A nanobody at the active-site face of thioredoxin

The starting design was a 123-residue nanobody modelled against a Eubacteriales thioredoxin, with its CDR3 lying along the loops beside the target's redox-active cysteines and its framework resting on a neighboring helix. All structures and outcomes here were computed rather than measured, and they may be mistaken.

Target sequence: MISVITGETFENEVIKSKEPVLVDFFATWCGPCKMVGPVLEKLSDDYSGKVKFTKLDIDKAEQLAIKHNVFSVPSMLIFKNGEEVGRIVGALPPTEISKKIDELI

Starting nanobody: QVQLVESGGGLVQAGGSLRLSCAASGFTVSDARNGWYRQAPGKEREFVAAITPGDGPTYYADSVKGRFTISRDNAKNTVYLQMNSLKPEDTAVYYCAVMLAESSDEGEALYYWGQGTQVTVSS

A model of the two together, with the target as the first chain:
């Protein structure tokens, strides 16, 4: 299950989280974003209790996306202890996404 | 190759109006998310306005709502920012930017940026 977050909930859901958080920065009109969505839903089950999966619509949080240097979508930013430890850019295959997550947590 | 060329900036008195233009080539503006951003000296770049692909919604920063309007002219492949009721705090370099919905085989929609146009609002 992937939680939908906003600019208002980002601090509490991501920065203050005790567990690592993946934030999928996406847009509803973005073809690659629609392709990766189902992949992330499945992966969220595999990482239950290890990584919290969230998503954020860049059109509804424009300034937050700029602040975090999100210059393409989808961009999956991984936070650990309130700090970005890495990111995954583009609609990659599940195995590539899992590999990057495992390297960063 | 994607190119964005801004024009229409300049010096204007407070309360005045300007219309910025962003002439696009290498893509069709109606297939893209088009946006305007600005950066004043010593400040971070900030979001101003965006228009989503097709007939999708527009978005505005709170500081410009009611004063600025983003639009596009598909025949001219150009995006506009109509700026009314200008204030000295609107002084900045204004950039147009675009994200293409289906921009690459690597599965991402990338930002492409123009070079910017200066807007100076005198009191």
């Amino acid at each position: 299950m992937i939680s939908v977050i906003t600019g208002e909930t980002f601090e509490n859901e991501v920065i203050k989280s005790k567990e690592p958080v993946l934030v999928d920065f996406f847009a509803t009109w973005c073809g690659p974003c629609k392709m990766v969505g189902p992949v992330l839903e499945k992966l969220s089950d595999d990482y239950s209790g290890k990584v919290k999966f969230t998503k954020l619509d860049i059109d509804k949080a424009e300034q937050l996306a700029i602040k975090h240097n999100v210059f393409s979508v989808p961009s999956m930013l991984i936070f650990k202890n309130g700090e970005e430890v890495g990111r995954i850019v583009g609609a990659l295959p599940p195995t590539e996404i899992s590999k990057k997550i495992d390297e960063l947590i | 190759q994607v190119q964005l060329v801004e024009s229409g900036g300049g010096l204007v008195q407070a309360g005045g109006s300007l219309r910025l233009s962003c002439a696009a080539s290498g893509f069709t503006v109606s297939d893209a998310r088009n946006g305007w951003y600005r950066q004043a000296p010593g400040k971070e770049r900030e979001f101003v306005a965006a228009i989503t692909p097709g007939d999708g919604p527009t978005y505005y920063a709170d500081s410009v709502k009611g004063r600025f309007t983003i639009s596009r002219d598909n025949a001219k492949n150009t995006v506009y920012l109509q700026m009314n009721s200008l204030k000295p705090e609107d002084t900045a370099v204004y950039y147009c930017a675009v994200m293409l919905a289906e921009s690459s085989d690597e599965g991402e929609a990338l930002y492409y940026w123009g070079q910017g146009t200066q807007v100076t609002v005198s009191s």

Numbering is sequential along each chain, with no antibody scheme applied. In CDR3, G107, A109 and Y111 made main-chain hydrogen bonds with target A91, V73 and F71, respectively. Binder R33, T52, P53 and M99 gathered around target W29, and R33 also formed salt bridges with target D59 and E62. Framework residues Y37, R45 and F47 met the target helix carrying E62, Q63 and I66. Each variant was built on, and compared with, the best design so far, called the template.

The CDR3 swap E102D was predicted to be harmless but no help, and the template stayed. The glutamate had only grazed target G31, and the shorter aspartate grazed target P32, so neither acid had much part in the interface.

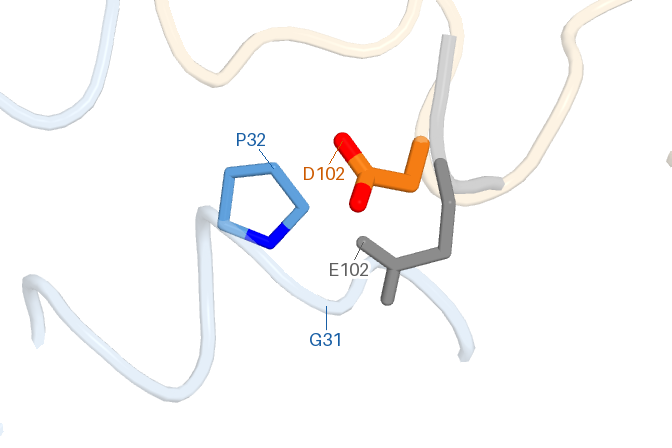
Binder E102D near target G31 and P32, with the old side chain gray, the new one orange and target residues blue. Here and below, any dashes link polar atoms that lie close in one sampled model; the description keeps to bonds found in a majority of the models.

L110T, also in CDR3, ranked higher and became the template. Both side chains lay against target S72, so the contacts alone did not explain the gain. A small polar residue may simply be a better neighbor for serine than leucine is.

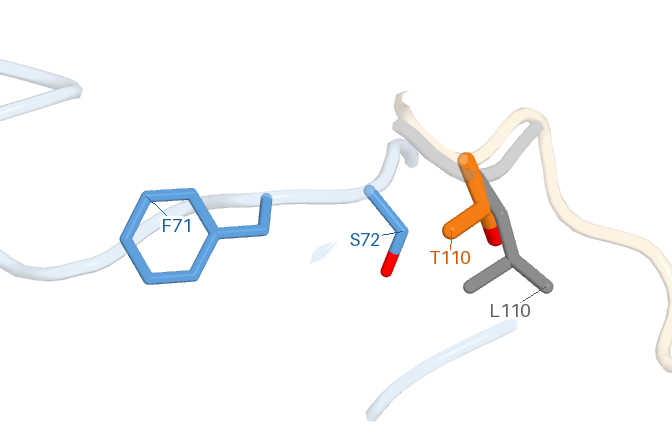
Binder L110T beside target F71 and S72.

Combining R33A in CDR1 with A101P and E108L in CDR3 was computed to be highly unfavorable, and the variant was dropped. It could not be placed reliably on the target. In the template, R33 had engaged target W29 and D59, E108 had hydrogen-bonded to target S72, and A101 had skimmed target W29 to G31. Any of the three swaps could have contributed.

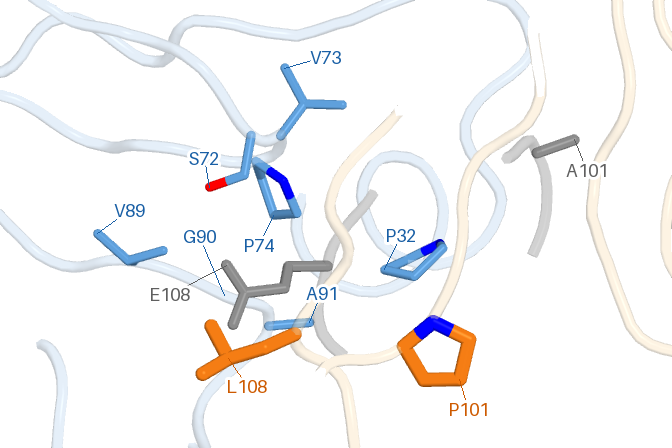
Binder E108L and A101P with target P32, S72 to P74 and V89 to A91.

The CDR2 pair T52N and P53N was expected to reduce affinity and was not kept. Both original residues had leaned on target W29, whereas neither asparagine held a lasting contact. New hydrogen bonds from binder Y37 and Y111 to target E62 apparently did not repay the lost packing around the indole.

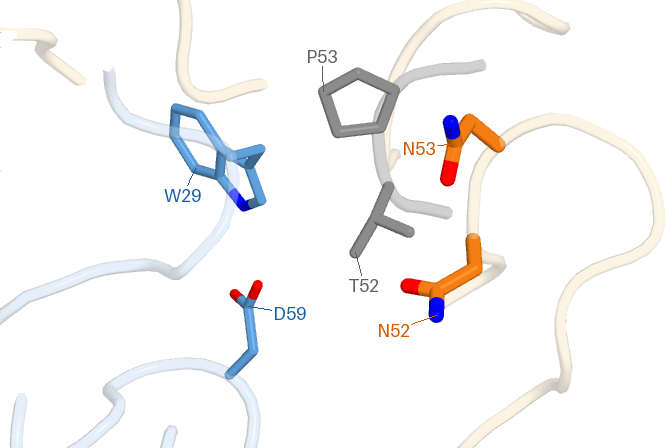
Binder T52N and P53N near target W29 and D59.

G107N with E108M, in CDR3, was superior by the score, and both were carried forward. N107 kept the main-chain bond to target A91 and added packing against target G90 and A91. M108 gave up the glutamate's hydrogen bond to target S72 but still lay against it and reached target V89 and G90. Nearby, binder A109 gained contact with target W29, and T110 a hydrogen bond to target S72. Broader packing plausibly drove the gain, though neither swap was tested alone.

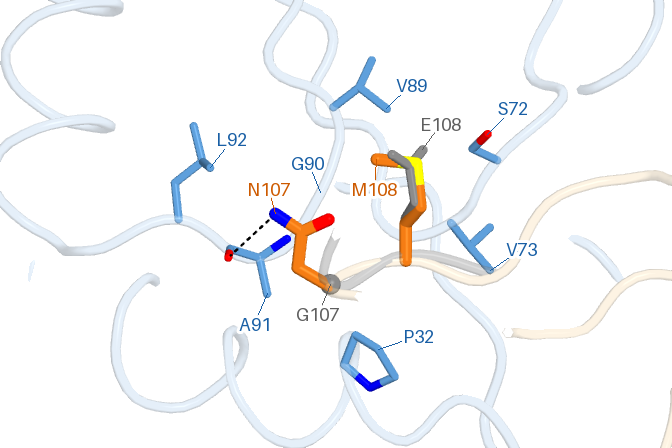
Binder G107N and E108M with target S72, V73 and V89 to L92.

E106P in CDR3 ranked lower and was set aside. Either residue merely brushed target P32, but binder N107 lost its packing on target G90, and M108 its packing on target S72. In this template, the proline may have nudged the adjoining stretch of loop out of position.

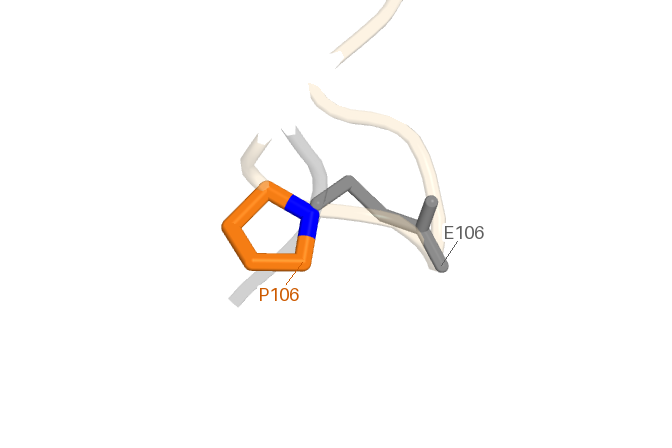
Binder E106P, with no target residue close enough to draw.

R33G in CDR1 together with Y59R in CDR2 was predicted to be very harmful and was discarded. Glycine lost the arginine's packing on target W29 and both salt bridges, and binder T52 also came off that tryptophan. The new R59 looked well engaged, hydrogen-bonding to the backbone of target D59 and K60 and pairing with target E62. The pattern suggested that an arginine elsewhere on the acidic patch could not stand in for R33, although the two swaps were not separated.

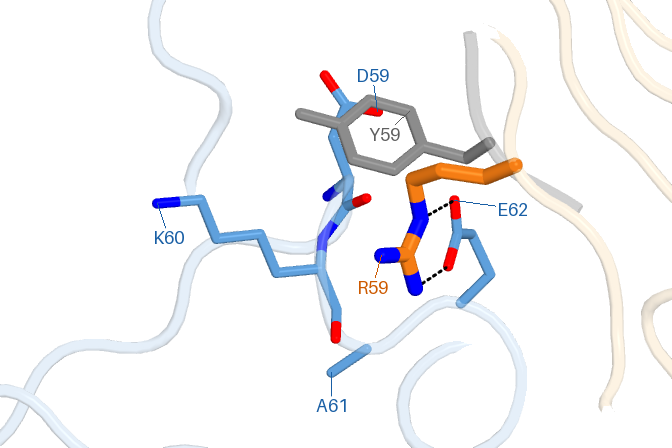
Binder Y59R beside target D59, K60, A61 and E62.

The CDR3 swaps T110S and Y111F were computed to be neutral, leaving the template in place. Serine kept the hydrogen bond to target S72 but lacked threonine's packing there and its bond to the backbone of target F71. Phenylalanine preserved both the packing and the main-chain bond with target F71, so the tyrosine hydroxyl seemed dispensable.

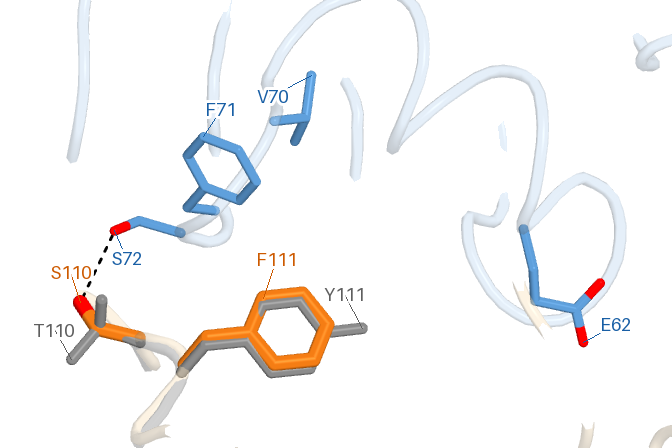
Binder T110S and Y111F with target E62, V70, F71 and S72.

S103L in CDR3 was inferior by the score and was not adopted. Neither residue made a persistent contact with the target, though binder M108 lost its packing on target G90. An indirect effect on loop shape was possible, but the contacts offered no clear cause.

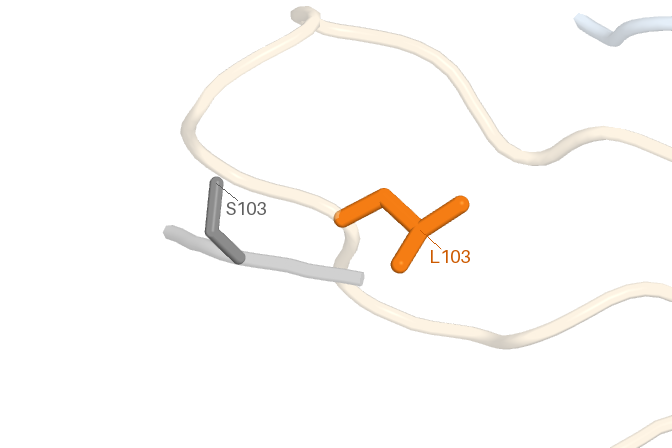
Binder S103L, with the old binder laid onto the new pose and no target residue close enough to draw.

Y59L in CDR2, with M99L and A109L in CDR3, was expected to enhance affinity, and this variant became the template. L109 retained the main-chain bond to target V73 and spread its packing from target W29 to C30, P32 and V73, a nonpolar patch well matched to leucine. L99 held target W29 and V73 but no longer reached I58 or S72, while L59 still rested on target D59. Elsewhere, binder R33 lost its salt bridge to target E62, T52 its packing on target W29, and N107 its packing on target G90. Better filling at position 109 was an attractive explanation, but the gain belonged to the three swaps together.

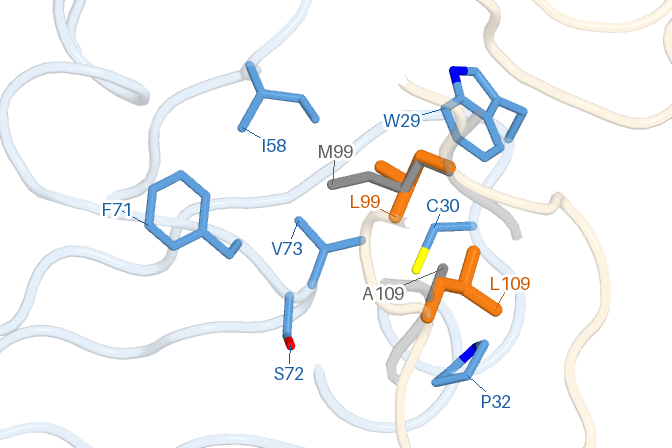
Binder A109L and M99L among target W29, C30, P32, I58, S72 and V73.

Reverting L59Y in CDR2 while adding A101L in CDR3 ranked about level, so neither was retained. Tyrosine sat on target D59 as leucine had, and L101 traded alanine's packing on target W29 for a glancing contact with target P32. Binder R33, T52 and N107 regained the contacts they had just lost, with no net predicted benefit.

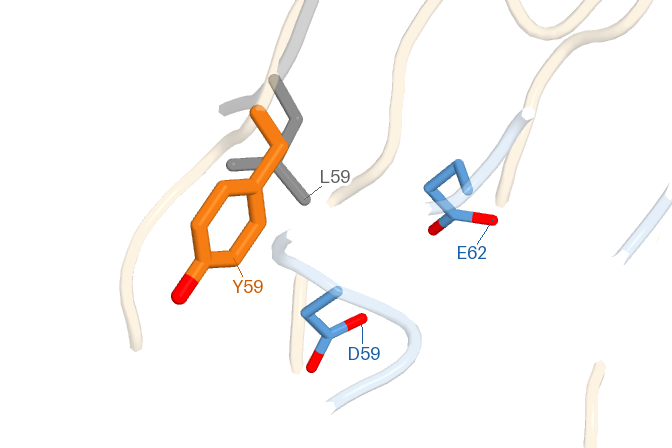
Binder L59Y beside target D59 and E62.

E106P, tried again on the newer template, was predicted to be harmless, though it was not taken up. The proline again only skirted target P32. This time binder N107 gained packing on target G90 and T110 a bond to the backbone of target F71, while L109 lost target P32. The cost of this proline evidently depended on the surrounding sequence.

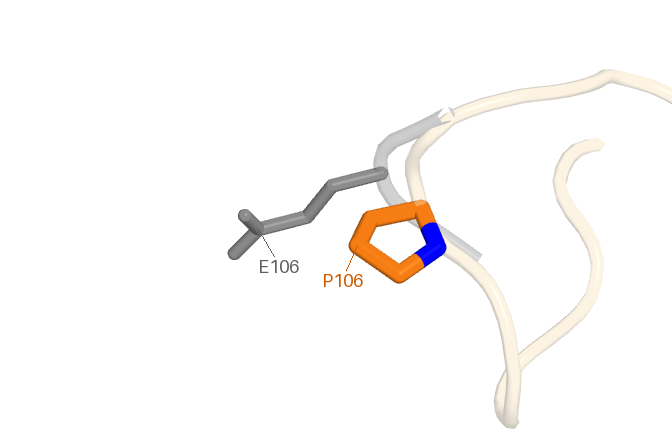
Binder E106P in the newer template, with no target residue near enough to show.

T52A and P53R in CDR2 were expected to reduce affinity sharply and were rejected. Alanine lost threonine's faint contact with target D59, arginine barely reached the target W29 ring that proline had packed against, and binder L109 slipped off target P32. As with the asparagine pair, the likely cost was the loss of a compact, rigid residue beside the tryptophan, though position 52 changed both times too.

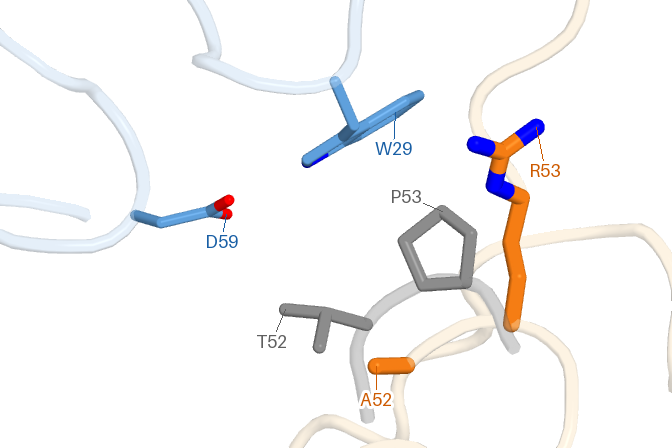
Binder T52A and P53R near target W29 and D59.

With L59I in CDR2, the ranking hardly moved and the template stood. Isoleucine lay on target D59 just as leucine did, and binder R33 recovered its salt bridge to target E62. The position seemed indifferent to how the side chain branched.

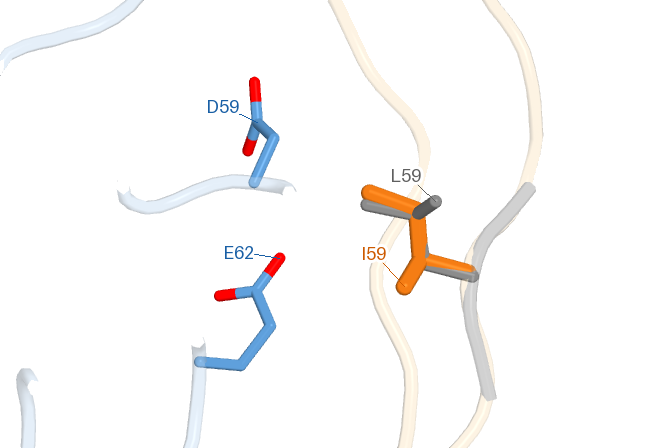
Binder L59I beside target D59 and E62.

M108F in CDR3 was computed to be neither favorable nor unfavorable, and methionine stayed. Both residues packed against target V89, and binder T110 picked up a bond to the backbone of target F71. A ring appeared to serve that valine about as well as a flexible nonpolar chain.

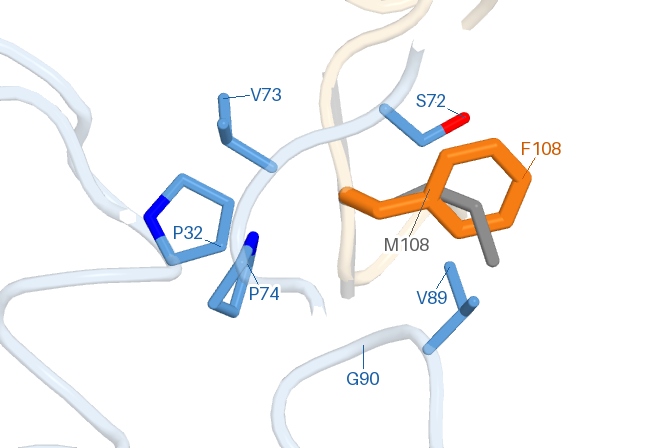
Binder M108F with target P32, S72 to P74, V89 and G90.

A variant spanning all three CDRs, with R33A, L59Y and L109Y, ranked far lower and was abandoned. It gave no trustworthy pose from which to read new contacts. Alanine could not supply R33's salt bridge to target D59 or match its reach over target W29, and tyrosine added bulk where L109 had met the target's active-site loop. Since tyrosine at 59 had been tolerated, suspicion fell on the other two swaps.

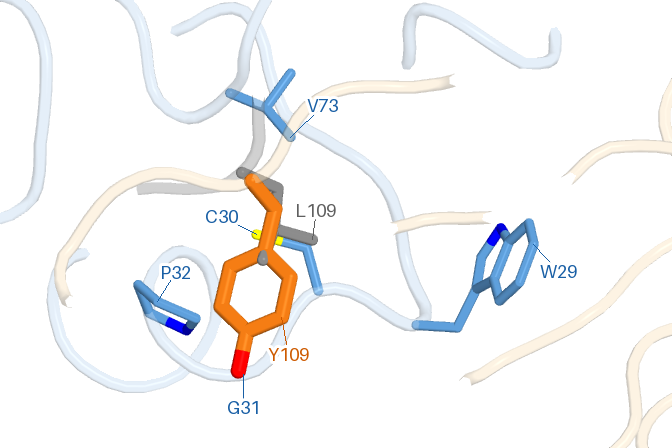
Binder L109Y with target W29 to P32 and V73.

S30Y in CDR1 with L109Y in CDR3 was predicted to be harmless, and the template was unchanged. Binder position 30 had no stable target contact before or after. Y109 still covered target W29, C30 and P32 and kept the main-chain bond to target V73, though not the packing on it. Binder T52 regained target W29, while framework W113 lost its contact with target F71. With tyrosine accommodated at 109, R33A became the likeliest cause of the previous variant's fall.

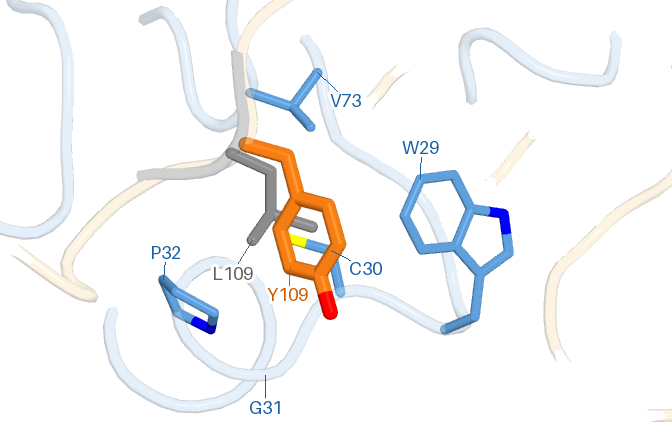
Binder L109Y beside target W29, C30, G31, P32 and V73.

The aromatic swaps R33Y in CDR1 and L99Y and A101F in CDR3 were far inferior by the score and were not kept. No dependable binding arrangement emerged. All three original residues had packed around target W29, so the rings may have crowded it, and tyrosine could not replace the salt bridge to target D59.

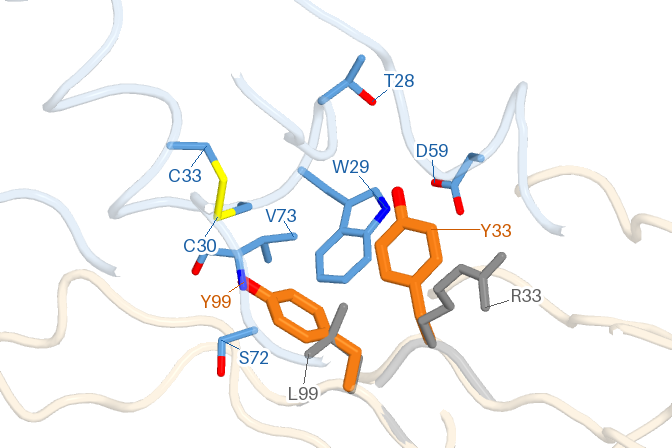
Binder R33Y and L99Y, laid onto the earlier design's pose, near target W29, C30, D59, S72 and V73.

The best design overall carried Y59L, M99L, G107N, E108M, A109L and L110T. It ranked far higher than the starting nanobody, and its interface was predicted with confidence.

Final nanobody: QVQLVESGGGLVQAGGSLRLSCAASGFTVSDARNGWYRQAPGKEREFVAAITPGDGPTLYADSVKGRFTISRDNAKNTVYLQMNSLKPEDTAVYYCAVLLAESSDENMLTYYWGQGTQVTVSS

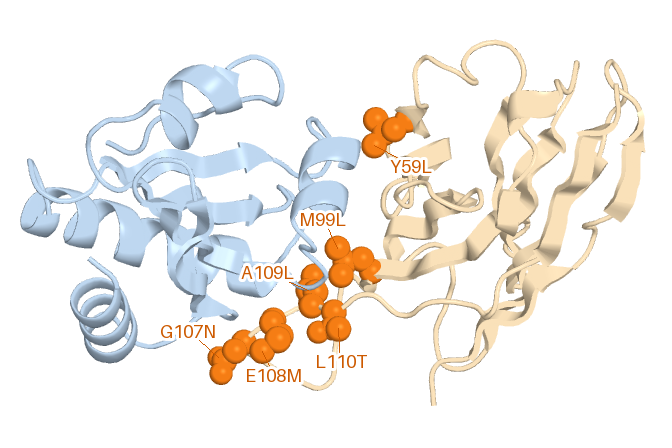
The whole final complex, with the target pale blue, the binder pale orange and side chains that differ from the start as orange spheres.

The predictions favored a binder that surrounded target W29 using R33, P53, L99, A101 and L109. Arginine suited position 33, presumably because it could both lie against the indole and pair with target D59. Along CDR3, they favored main-chain bonds from positions 107, 109 and 111 to target A91, V73 and F71. The accompanying side chains were asparagine at 107, methionine or phenylalanine at 108, leucine or tyrosine at 109, a small hydroxyl-bearing residue at 110 and an aromatic ring at 111. Binder position 59 accepted leucine, isoleucine or tyrosine. Framework Y37, R45, F47 and W113 completed the modelled interface but were never varied.

The changes to avoid, by these predictions, lay mostly around target W29. Every variant lacking R33 ranked far lower, although each carried other swaps as well, and replacing T52 and P53 together was unfavorable both times. Leucine at 103 and, in one template, proline at 106 were also predicted to hurt, so even CDR3 positions with little target contact were not always free to change.